Mutations in a minibinder designed against a ribosomal protein bS18-alanine N-acetyltransferase

Target, the acetyltransferase from a Nocardioidaceae bacterium: MRLRTARLDDVPALARLERDCFGDQAWSEAVVQAELADVPGIRYVVIAAEGDSLVGYGVLTVASETADIQRVAVAAGCRRRGTGRRLLAELLHEASRRGCSTVLLELAADNVAARALYAAAGLSTVTARQDYYGPGRDAVVMSRSLDGGTAGSE

Starting binder, 72 residues: MIDFAAYNRAYYESYFKPAAAGRPTARSRREARRLERLFAEAVEILARVGDEAQLLVFRRDLRNIRDFLRRR

The two are predicted to dock like this:
């Protein structure tokens, strides 16, 4: 498994993986294309590949001192192989390289596996977003400081 | 004082979903401008009362709304 920066030629495969991972919550192909068009501007899109197959991707958006992890997606058949952990580590590294002091993300409160993944990378829950996905369907926001954690350590 | 559930749903419906769909339409731009005013007011309140966790989230939200409004 190798990580590389996404290219415009990846859009069809990324859009397929997005639909497979997120169903009716998936970004449209037009949005996937727009995300790649802003690279390396305010966005960073990284691909996990095994041979010719895309097995995962990550999307980071940088706004001043804050980085927002917009996506970490792994193909269902490739989970529990450390792909998500490696994608996340790369996004955190890039946020640090761009001078961000804080990284944020949000996810469904009941997504236990993803919360565990993010916690292992040093993110912690800062708040819940009540009814974000509709009545009784909460999100959580997780964050990590980069100032102390990326200065040549951990 | 702040109805966080209402703000969260407005953010999702008037920012997050339109931003996932593409560039702002005339309608989604109008909705996002209303959202910007609401979130700017909320950030001032949260800063005054010292709710650091919600302030962090709402400042990020406000930045995202403003970036969406800047798209052509």
């Amino acid at each position: 498994m190798r990580l590389r920066t996404a290219r415009l030629d990846d859009v069809p495969a990324l859009a397929r993986l997005e639909r497979d991972c997120f169903g009716d919550q998936a970004w449209s192909e037009a949005v996937v294309q727009a995300e790649l068009a802003d690279v390396p501007g305010i966005r960073y899109v990284v691909i996990a590949a095994e041979g010719d197959s895309l097995v995962g991707y990550g999307v980071l958006t940088v706004a001043s001192e804050t980085a927002d992890i917009q996506r970490v997606a792994v193909a269902a058949g490739c989970r529990r192989r450390g792909t998500g952990r490696r994608l996340l580590a790369e996004l955190l590294h890039e946020a640090s390289r761009r001078g961000c002091s804080t990284v944020l993300l949000e996810l469904a409160a009941d997504n236990v596996a993803a919360r565990a993944l993010y916690a292992a990378a040093g993110l912690s829950t800062v708040t819940a977003r009540q009814d974000y996905y509709g009545p009784g369907r909460d999100a959580v926001v997780m964050s990590r400081s980069l100032d102390g954690g990326t200065a040549g350590s951990e | 004082m702040i109805d966080f559930a209402a703000y969260n749903r407005a953010y999702y419906e008037s920012y997050f979903k339109p931003a996932a769909a593409g560039r702002p339409t005339a309608r989604s731009r109008r909705e996002a401008r209303r959202l910007e005013r609401l979130f700017a007011e909320a950030v001032e309140i949260l800063a005054r009362v010292g709710d650091e966790a919600q302030l962090l989230v709402f400042r990020r939200d406000l930045r995202n709304i403003r970036d969406f409004l800047r798209r052509r």

The binder initially met the target through two helices. Helix 1 lay against the target loop spanning Gln130 to Tyr133 and reached target Gln25. Helix 3 crossed target strands bearing the hydrophobic Leu104 and Val141 and the charged Asp68, Glu106 and Arg129. All structures and binding effects described here were computed, not observed. Each mutant was built on, and compared with, the best design so far (the incumbent).

(1) The D61E mutant was predicted to bind far less tightly than the incumbent. Binder Asp61, on helix 3, had formed a salt bridge with target Arg129, but with glutamate the complex could not be modelled reliably. Glutamate keeps the charge and adds a methylene, which suggested that the reach of the carboxylate mattered.

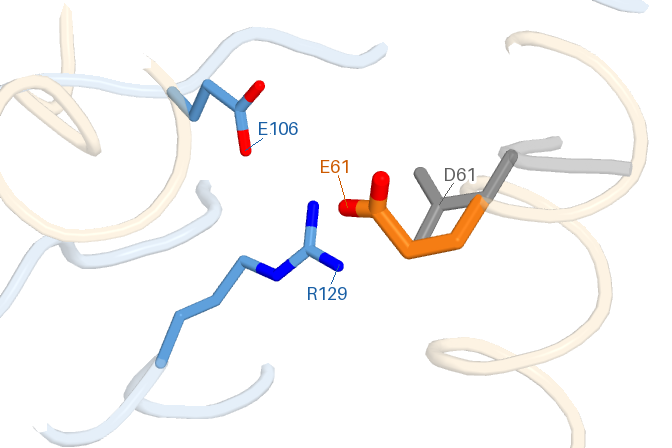
D61E near target Glu106 and Arg129, designs superposed; close-ups show the old side chain in gray, the new in orange and target residues in blue. In every panel, a dashed line is a polar contact in that particular model; the text follows the consensus of the predictions, so the two can differ.

(2) According to the model, D61N/D67I likely diminished binding greatly. No dependable pose emerged. Asparagine matches the size of binder Asp61 but lacks the charge that paired with target Arg129, while binder Asp67, further along helix 3, had only grazed target Ala63. Loss of the salt bridge was a plausible cause, although neither mutation was tested alone.

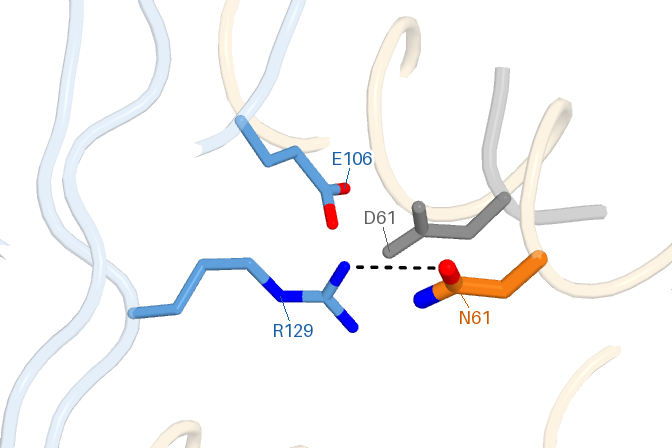
D61N beside target Glu106 and Arg129.

(3) With N8E/D61Q, predicted affinity fell steeply. Binder Asn8, on helix 1, had hydrogen-bonded to target Arg129 and the Gln130 backbone, and rested against Arg129 and Tyr132. Glutamate cannot donate hydrogen bonds as an amide does, and glutamine at binder position 61 cannot form a salt bridge. Either could have contributed to the mutant's uncertain placement.

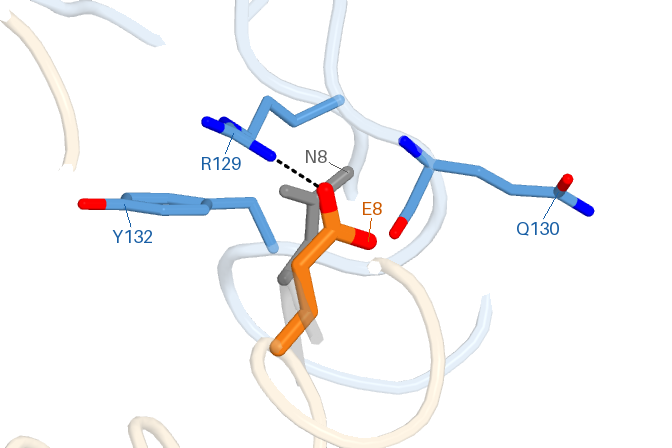
N8E with target Arg129, Gln130 and Tyr132.

(4) For A20L/D67W, predicted target engagement was comparable to that of the incumbent. On binder helix 1, Leu20 lay against target Gln25 and Trp27 and made backbone hydrogen bonds to Ser28, where alanine had made only glancing contact. Binder Trp67 reached target Ile42 and Thr61. Binder Tyr12 gained contact with target Gly134, while binder Asn8 lost its packing on Tyr132. The added hydrophobic bulk was accommodated without net benefit, and was not retained.

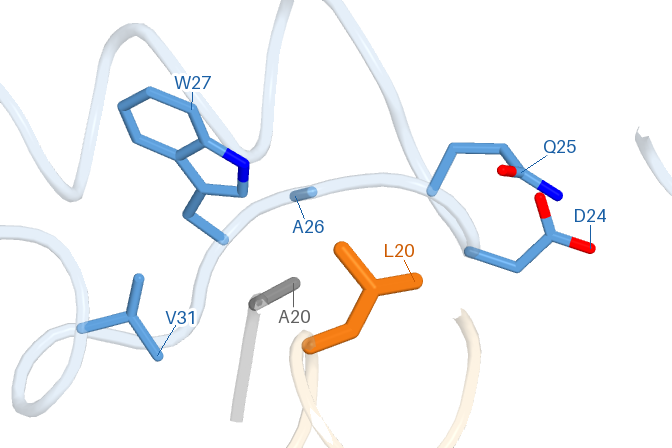
A20L beside target Gln25, Trp27 and Val31.

(5) A5L/A19S, both on helix 1, was predicted to reduce affinity severely. Binder Ala5 had fitted against target Gln130 and Asp131, whereas leucine kept only Gln130. Binder Ser19 lost alanine's faint contact with target Val31. The binder also shifted, and its Asn8 came away from target Tyr132, perhaps because leucine was too large to sit so close to the loop.

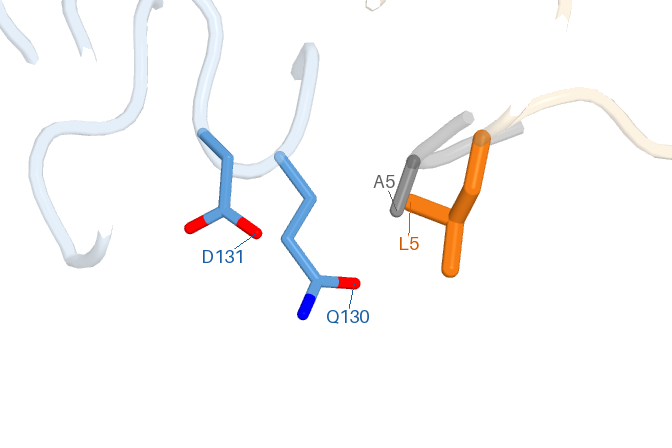
A5L against target Gln130 and Asp131.

(6) According to the prediction, A20R made the binder no better or worse at holding the target. Like the alanine before it, binder Arg20 only brushed the region around target Ser28 and Val31. Salt bridges appeared elsewhere, from binder Asp67 to target Arg43 and from binder Arg71 to target Glu35, but brought no evident advantage. The incumbent was kept.

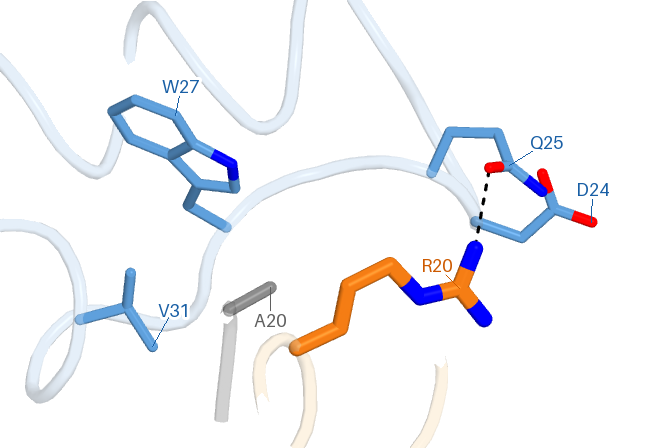
A20R near target Gln25, Trp27 and Val31.

(7) The A5L mutant was predicted to bind much less tightly than the incumbent. Replacing the methyl group that lay against target Gln130 and Asp131 left the binder without a reliable pose. Leucine alone was thus enough to cause a large loss, as in mutant 5, supporting the inference that this position had little spare room.

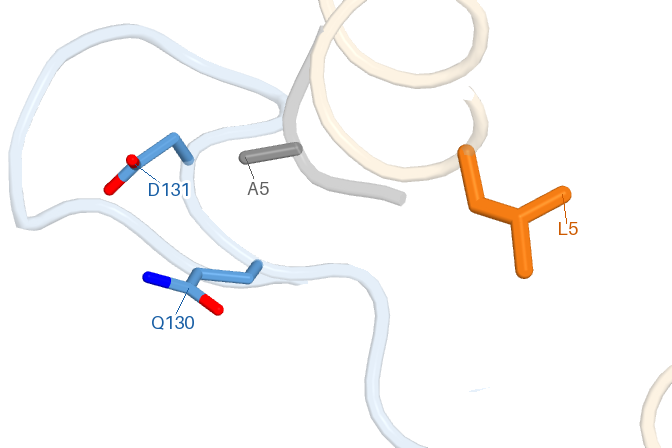
A5L near target Gln130 and Asp131, with the designs superposed.

(8) The model indicated that N8Y/R60Y likely weakened binding drastically. Binder Arg60, on helix 3, had formed salt bridges with target Asp68 and Glu106 and leaned on Leu104. Tyrosine removed that charge, while a bulky ring also replaced the binder Asn8 amide that had engaged target Arg129 and Gln130. The complex could not be placed with confidence, and the two effects could not be separated.

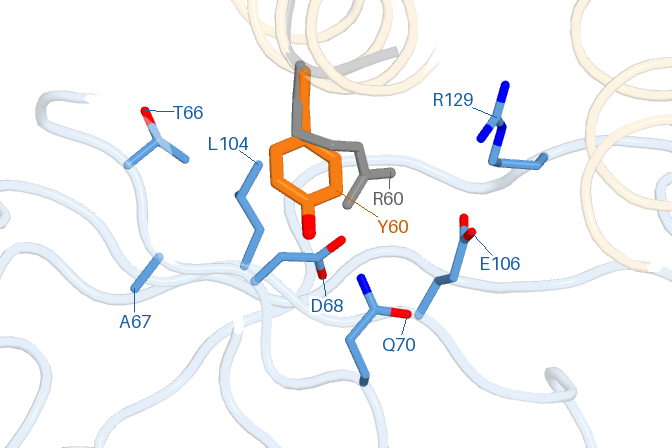
R60Y among target Asp68, Leu104, Glu106 and Arg129, with the designs superposed.

(9) With A21R/E31Q, predicted affinity climbed. Binder Ala21, on helix 1, had only skimmed target Ser28 and Val31. The longer arginine formed a salt bridge with target Glu35 and a hydrogen bond to Gln70, despite approaching the like-charged Arg43, and binder Pro18 settled against target Trp27. Binder position 31, on helix 2, made no persistent contact before or after. The contacts pointed to Arg21, but an indirect contribution from E31Q was not excluded. Both mutations were carried forward in the new incumbent.

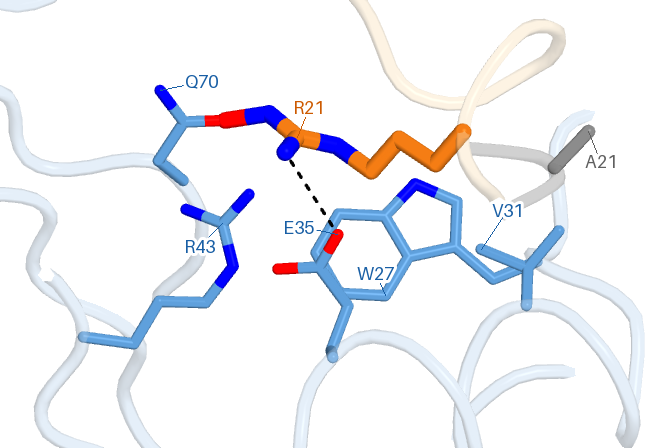
A21R with target Glu35, Arg43 and Gln70, with the designs superposed.

(10) For R9Y/R63K, predicted engagement was greatly reduced relative to the incumbent. On binder helix 1, Tyr9 contacted target Gly134 in place of Asp131. On helix 3, Lys63 lost the hydrogen bond that arginine had made to target Thr66, and binder Pro18 also left target Trp27. Lysine preserves charge but has less reach and hydrogen-bonding capacity, which may have mattered, although neither mutation was isolated.

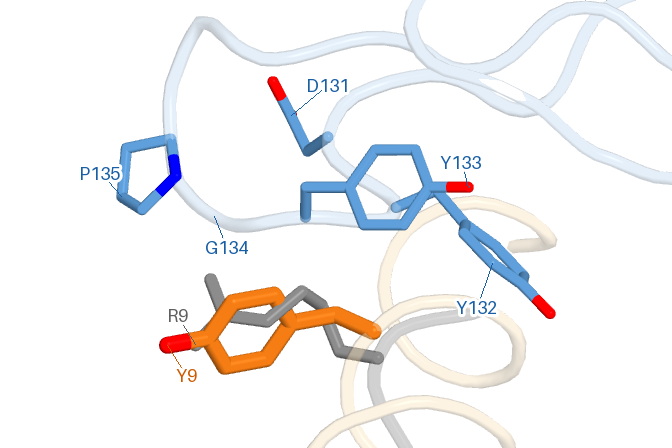
R9Y beside target Asp131, Tyr132 and Gly134.

(11) R60G was computed to be a strongly affinity-reducing change. Glycine removed the entire binder side chain that had lain across target Asp68 and Leu104 and paired electrostatically with Asp68 and Glu106. No trustworthy pose remained. Glycine also tends to destabilize helices, so this mutant alone could not distinguish lost contacts from a weakened helix 3.

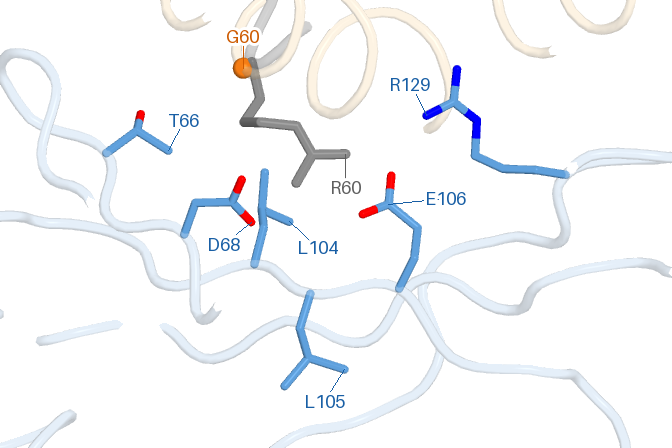
R60G near target Asp68, Leu104 and Glu106, with the designs superposed.

(12) According to the prediction, R60M made the binder worse at holding the target. Binder Met60 packed against target Thr66, Asp68 and Leu104, but could not form the salt bridges to Asp68 and Glu106. The loss was milder than with glycine, suggesting that a long, flexible side chain supplied part of arginine's contribution and the positive charge supplied more.

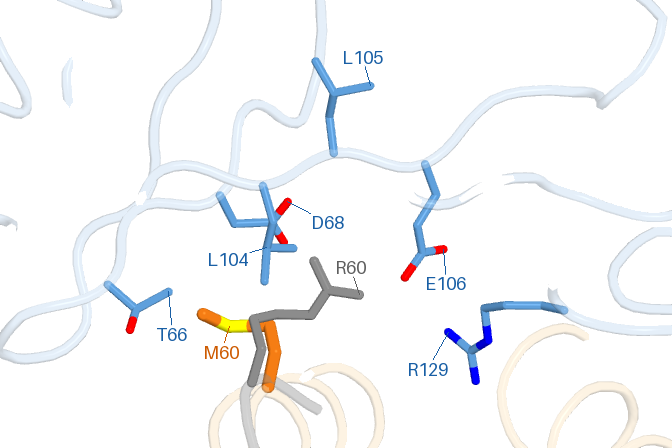
R60M against target Thr66, Asp68, Leu104 and Glu106.

(13) The R60A mutant was predicted to bind far less tightly than the incumbent. Binder Ala60 scarcely reached target Asp68 and Leu104, and the pose shifted, separating binder Pro18 from target Trp27 and binder Arg21 from target Glu35. Because alanine favors helices, helix destabilization was an unlikely explanation. Together, the position 60 mutants implied a need for both length and charge.

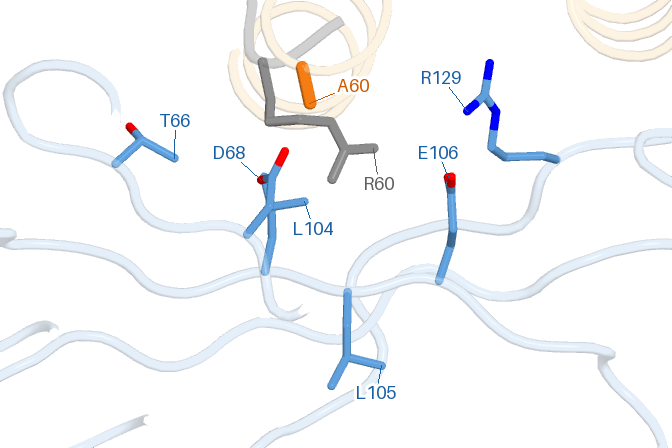
R60A facing target Asp68, Leu104 and Glu106.

(14) In the model, P18R/F58R likely diminished binding sharply. Binder Pro18 had rested on target Trp27, whereas binder Phe58, on helix 3, had hardly touched target Arg129. The mutant's placement was unresolved. Losing the proline contact, adding positive charge near Arg129 or disturbing the binder's own packing were all possible causes.

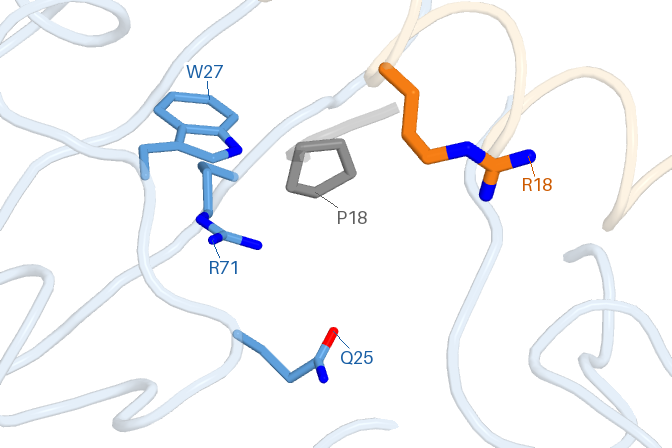
P18R near the target's Gln25, Trp27 and Arg71, with the designs superposed.

(15) With Y11D, predicted affinity dropped heavily. Binder Tyr11, on helix 1, had packed against target Tyr132, and without it no convincing pose was found. A short, charged aspartate offers little surface to an aromatic ring and is costly to shield from water, so the position probably needed a large, mostly nonpolar side chain.

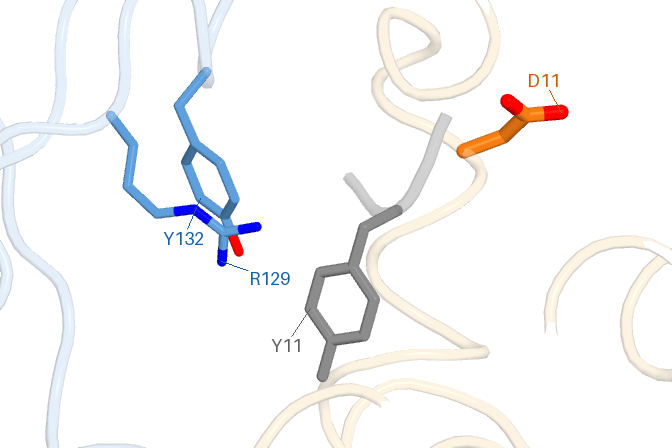
Y11D near target Arg129 and Tyr132, with the designs superposed.

(16) For F16V, predicted engagement was improved relative to the incumbent. Binder Phe16, on helix 1, had made no lasting target contact, and valine only grazed target Tyr132, so direct contacts did not explain the gain. Nearby, binder Ala20 now packed on target Trp27, and the backbones of binder Ala20 and Arg21 hydrogen-bonded to target Ser28. Binder Pro18 left Trp27, and Arg21 lost both its salt bridge to target Glu35 and its proximity to target Arg43. The smaller side chain may have let this end of the helix settle differently. F16V was retained in the new incumbent.

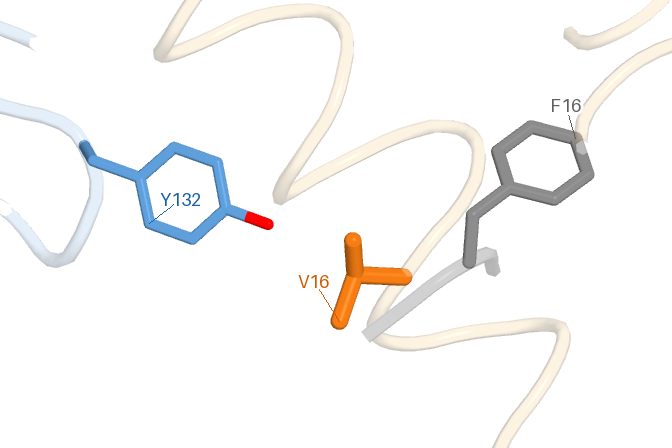
F16V beside target Tyr132, with the designs superposed.

(17) In this background, A20R was predicted to be affinity-neutral. Binder Arg20 kept alanine's packing on target Trp27 and the main-chain hydrogen bond to Ser28, and added packing on target Gln25 and a hydrogen bond to its backbone. As in mutants 4 and 6, a larger side chain here brought no net gain, and the incumbent stood.

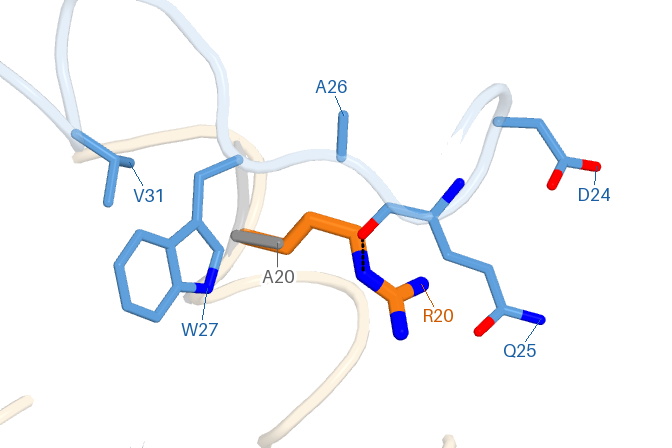
A20R beside target Gln25, Ala26 and Trp27.

(18) According to the prediction, Y12H/A20R left the binder worse at holding the target. On binder helix 1, His12 still packed on target Tyr132 and Tyr133 but lost tyrosine's hydrogen bond to Gln25, while Arg20 lost the contacts with target Trp27 and Ser28. Binder Arg9 gained a salt bridge to target Asp131, and binder Arg71 lost its bridge to target Glu35. Since A20R alone had been neutral, Y12H was the likelier cause, perhaps because histidine was too short to reach Gln25.

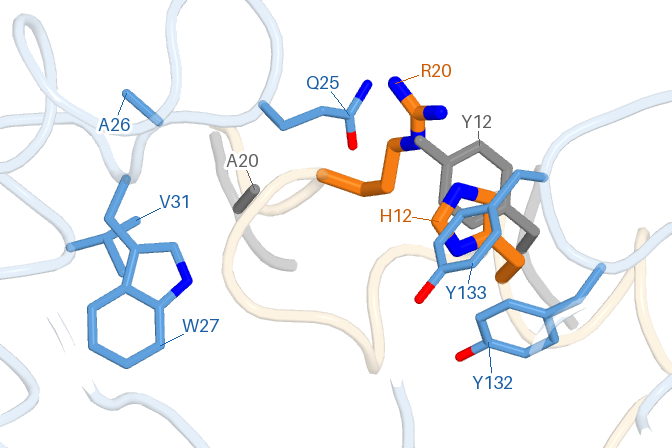
Y12H/A20R with target Gln25, Trp27, Tyr132 and Tyr133.

The best design was mutant 16, carrying F16V/A21R/E31Q. It had a confidently modelled interface and was predicted to bind far better than the starting binder.

Final binder: MIDFAAYNRAYYESYVKPAARGRPTARSRRQARRLERLFAEAVEILARVGDEAQLLVFRRDLRNIRDFLRRR

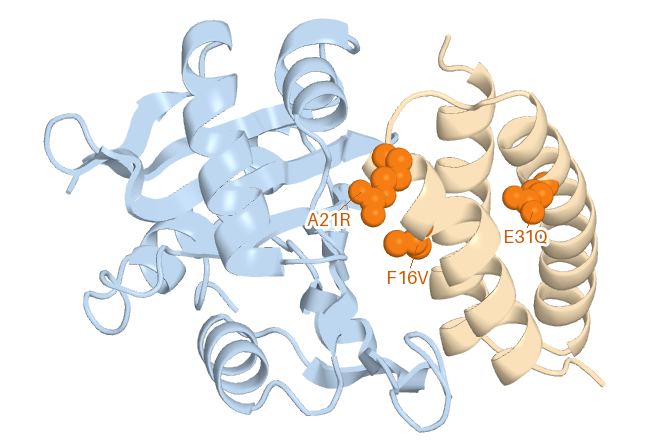
The final complex, with the target in pale blue, the binder in pale orange and side chains that differ from the start as orange spheres.

On helix 3, the predictions favored a long, positive side chain at binder position 60, lying across target Leu104 and pairing with Asp68 and Glu106, next to a short, acidic Asp61 facing target Arg129. Removing the charge at 60 or lengthening the side chain at 61 was unfavorable. Binder Leu56 and Val57 supplied hydrophobic contact with target Leu104 and Val141, and binder Gln54 hydrogen-bonded to target Thr127, but these were never varied.

On helix 1, the predictions favored a small residue at position 5 against target Gln130, an aromatic ring at 11 against Tyr132, and a tyrosine at 12 spanning Tyr132, Tyr133 and Gln25. Leucine at 5, aspartate at 11 and probably histidine at 12 were choices to avoid. The case for keeping binder Asn8, Arg9 and Arg63 rested only on double mutants. Valine was preferred to phenylalanine at 16, and Arg21 with Gln31 was favored as a pair, although the final Arg21 held target Ser28 through its backbone rather than its charge. Binder positions 20 and 67 tolerated larger side chains, but extra contacts there did not raise predicted affinity.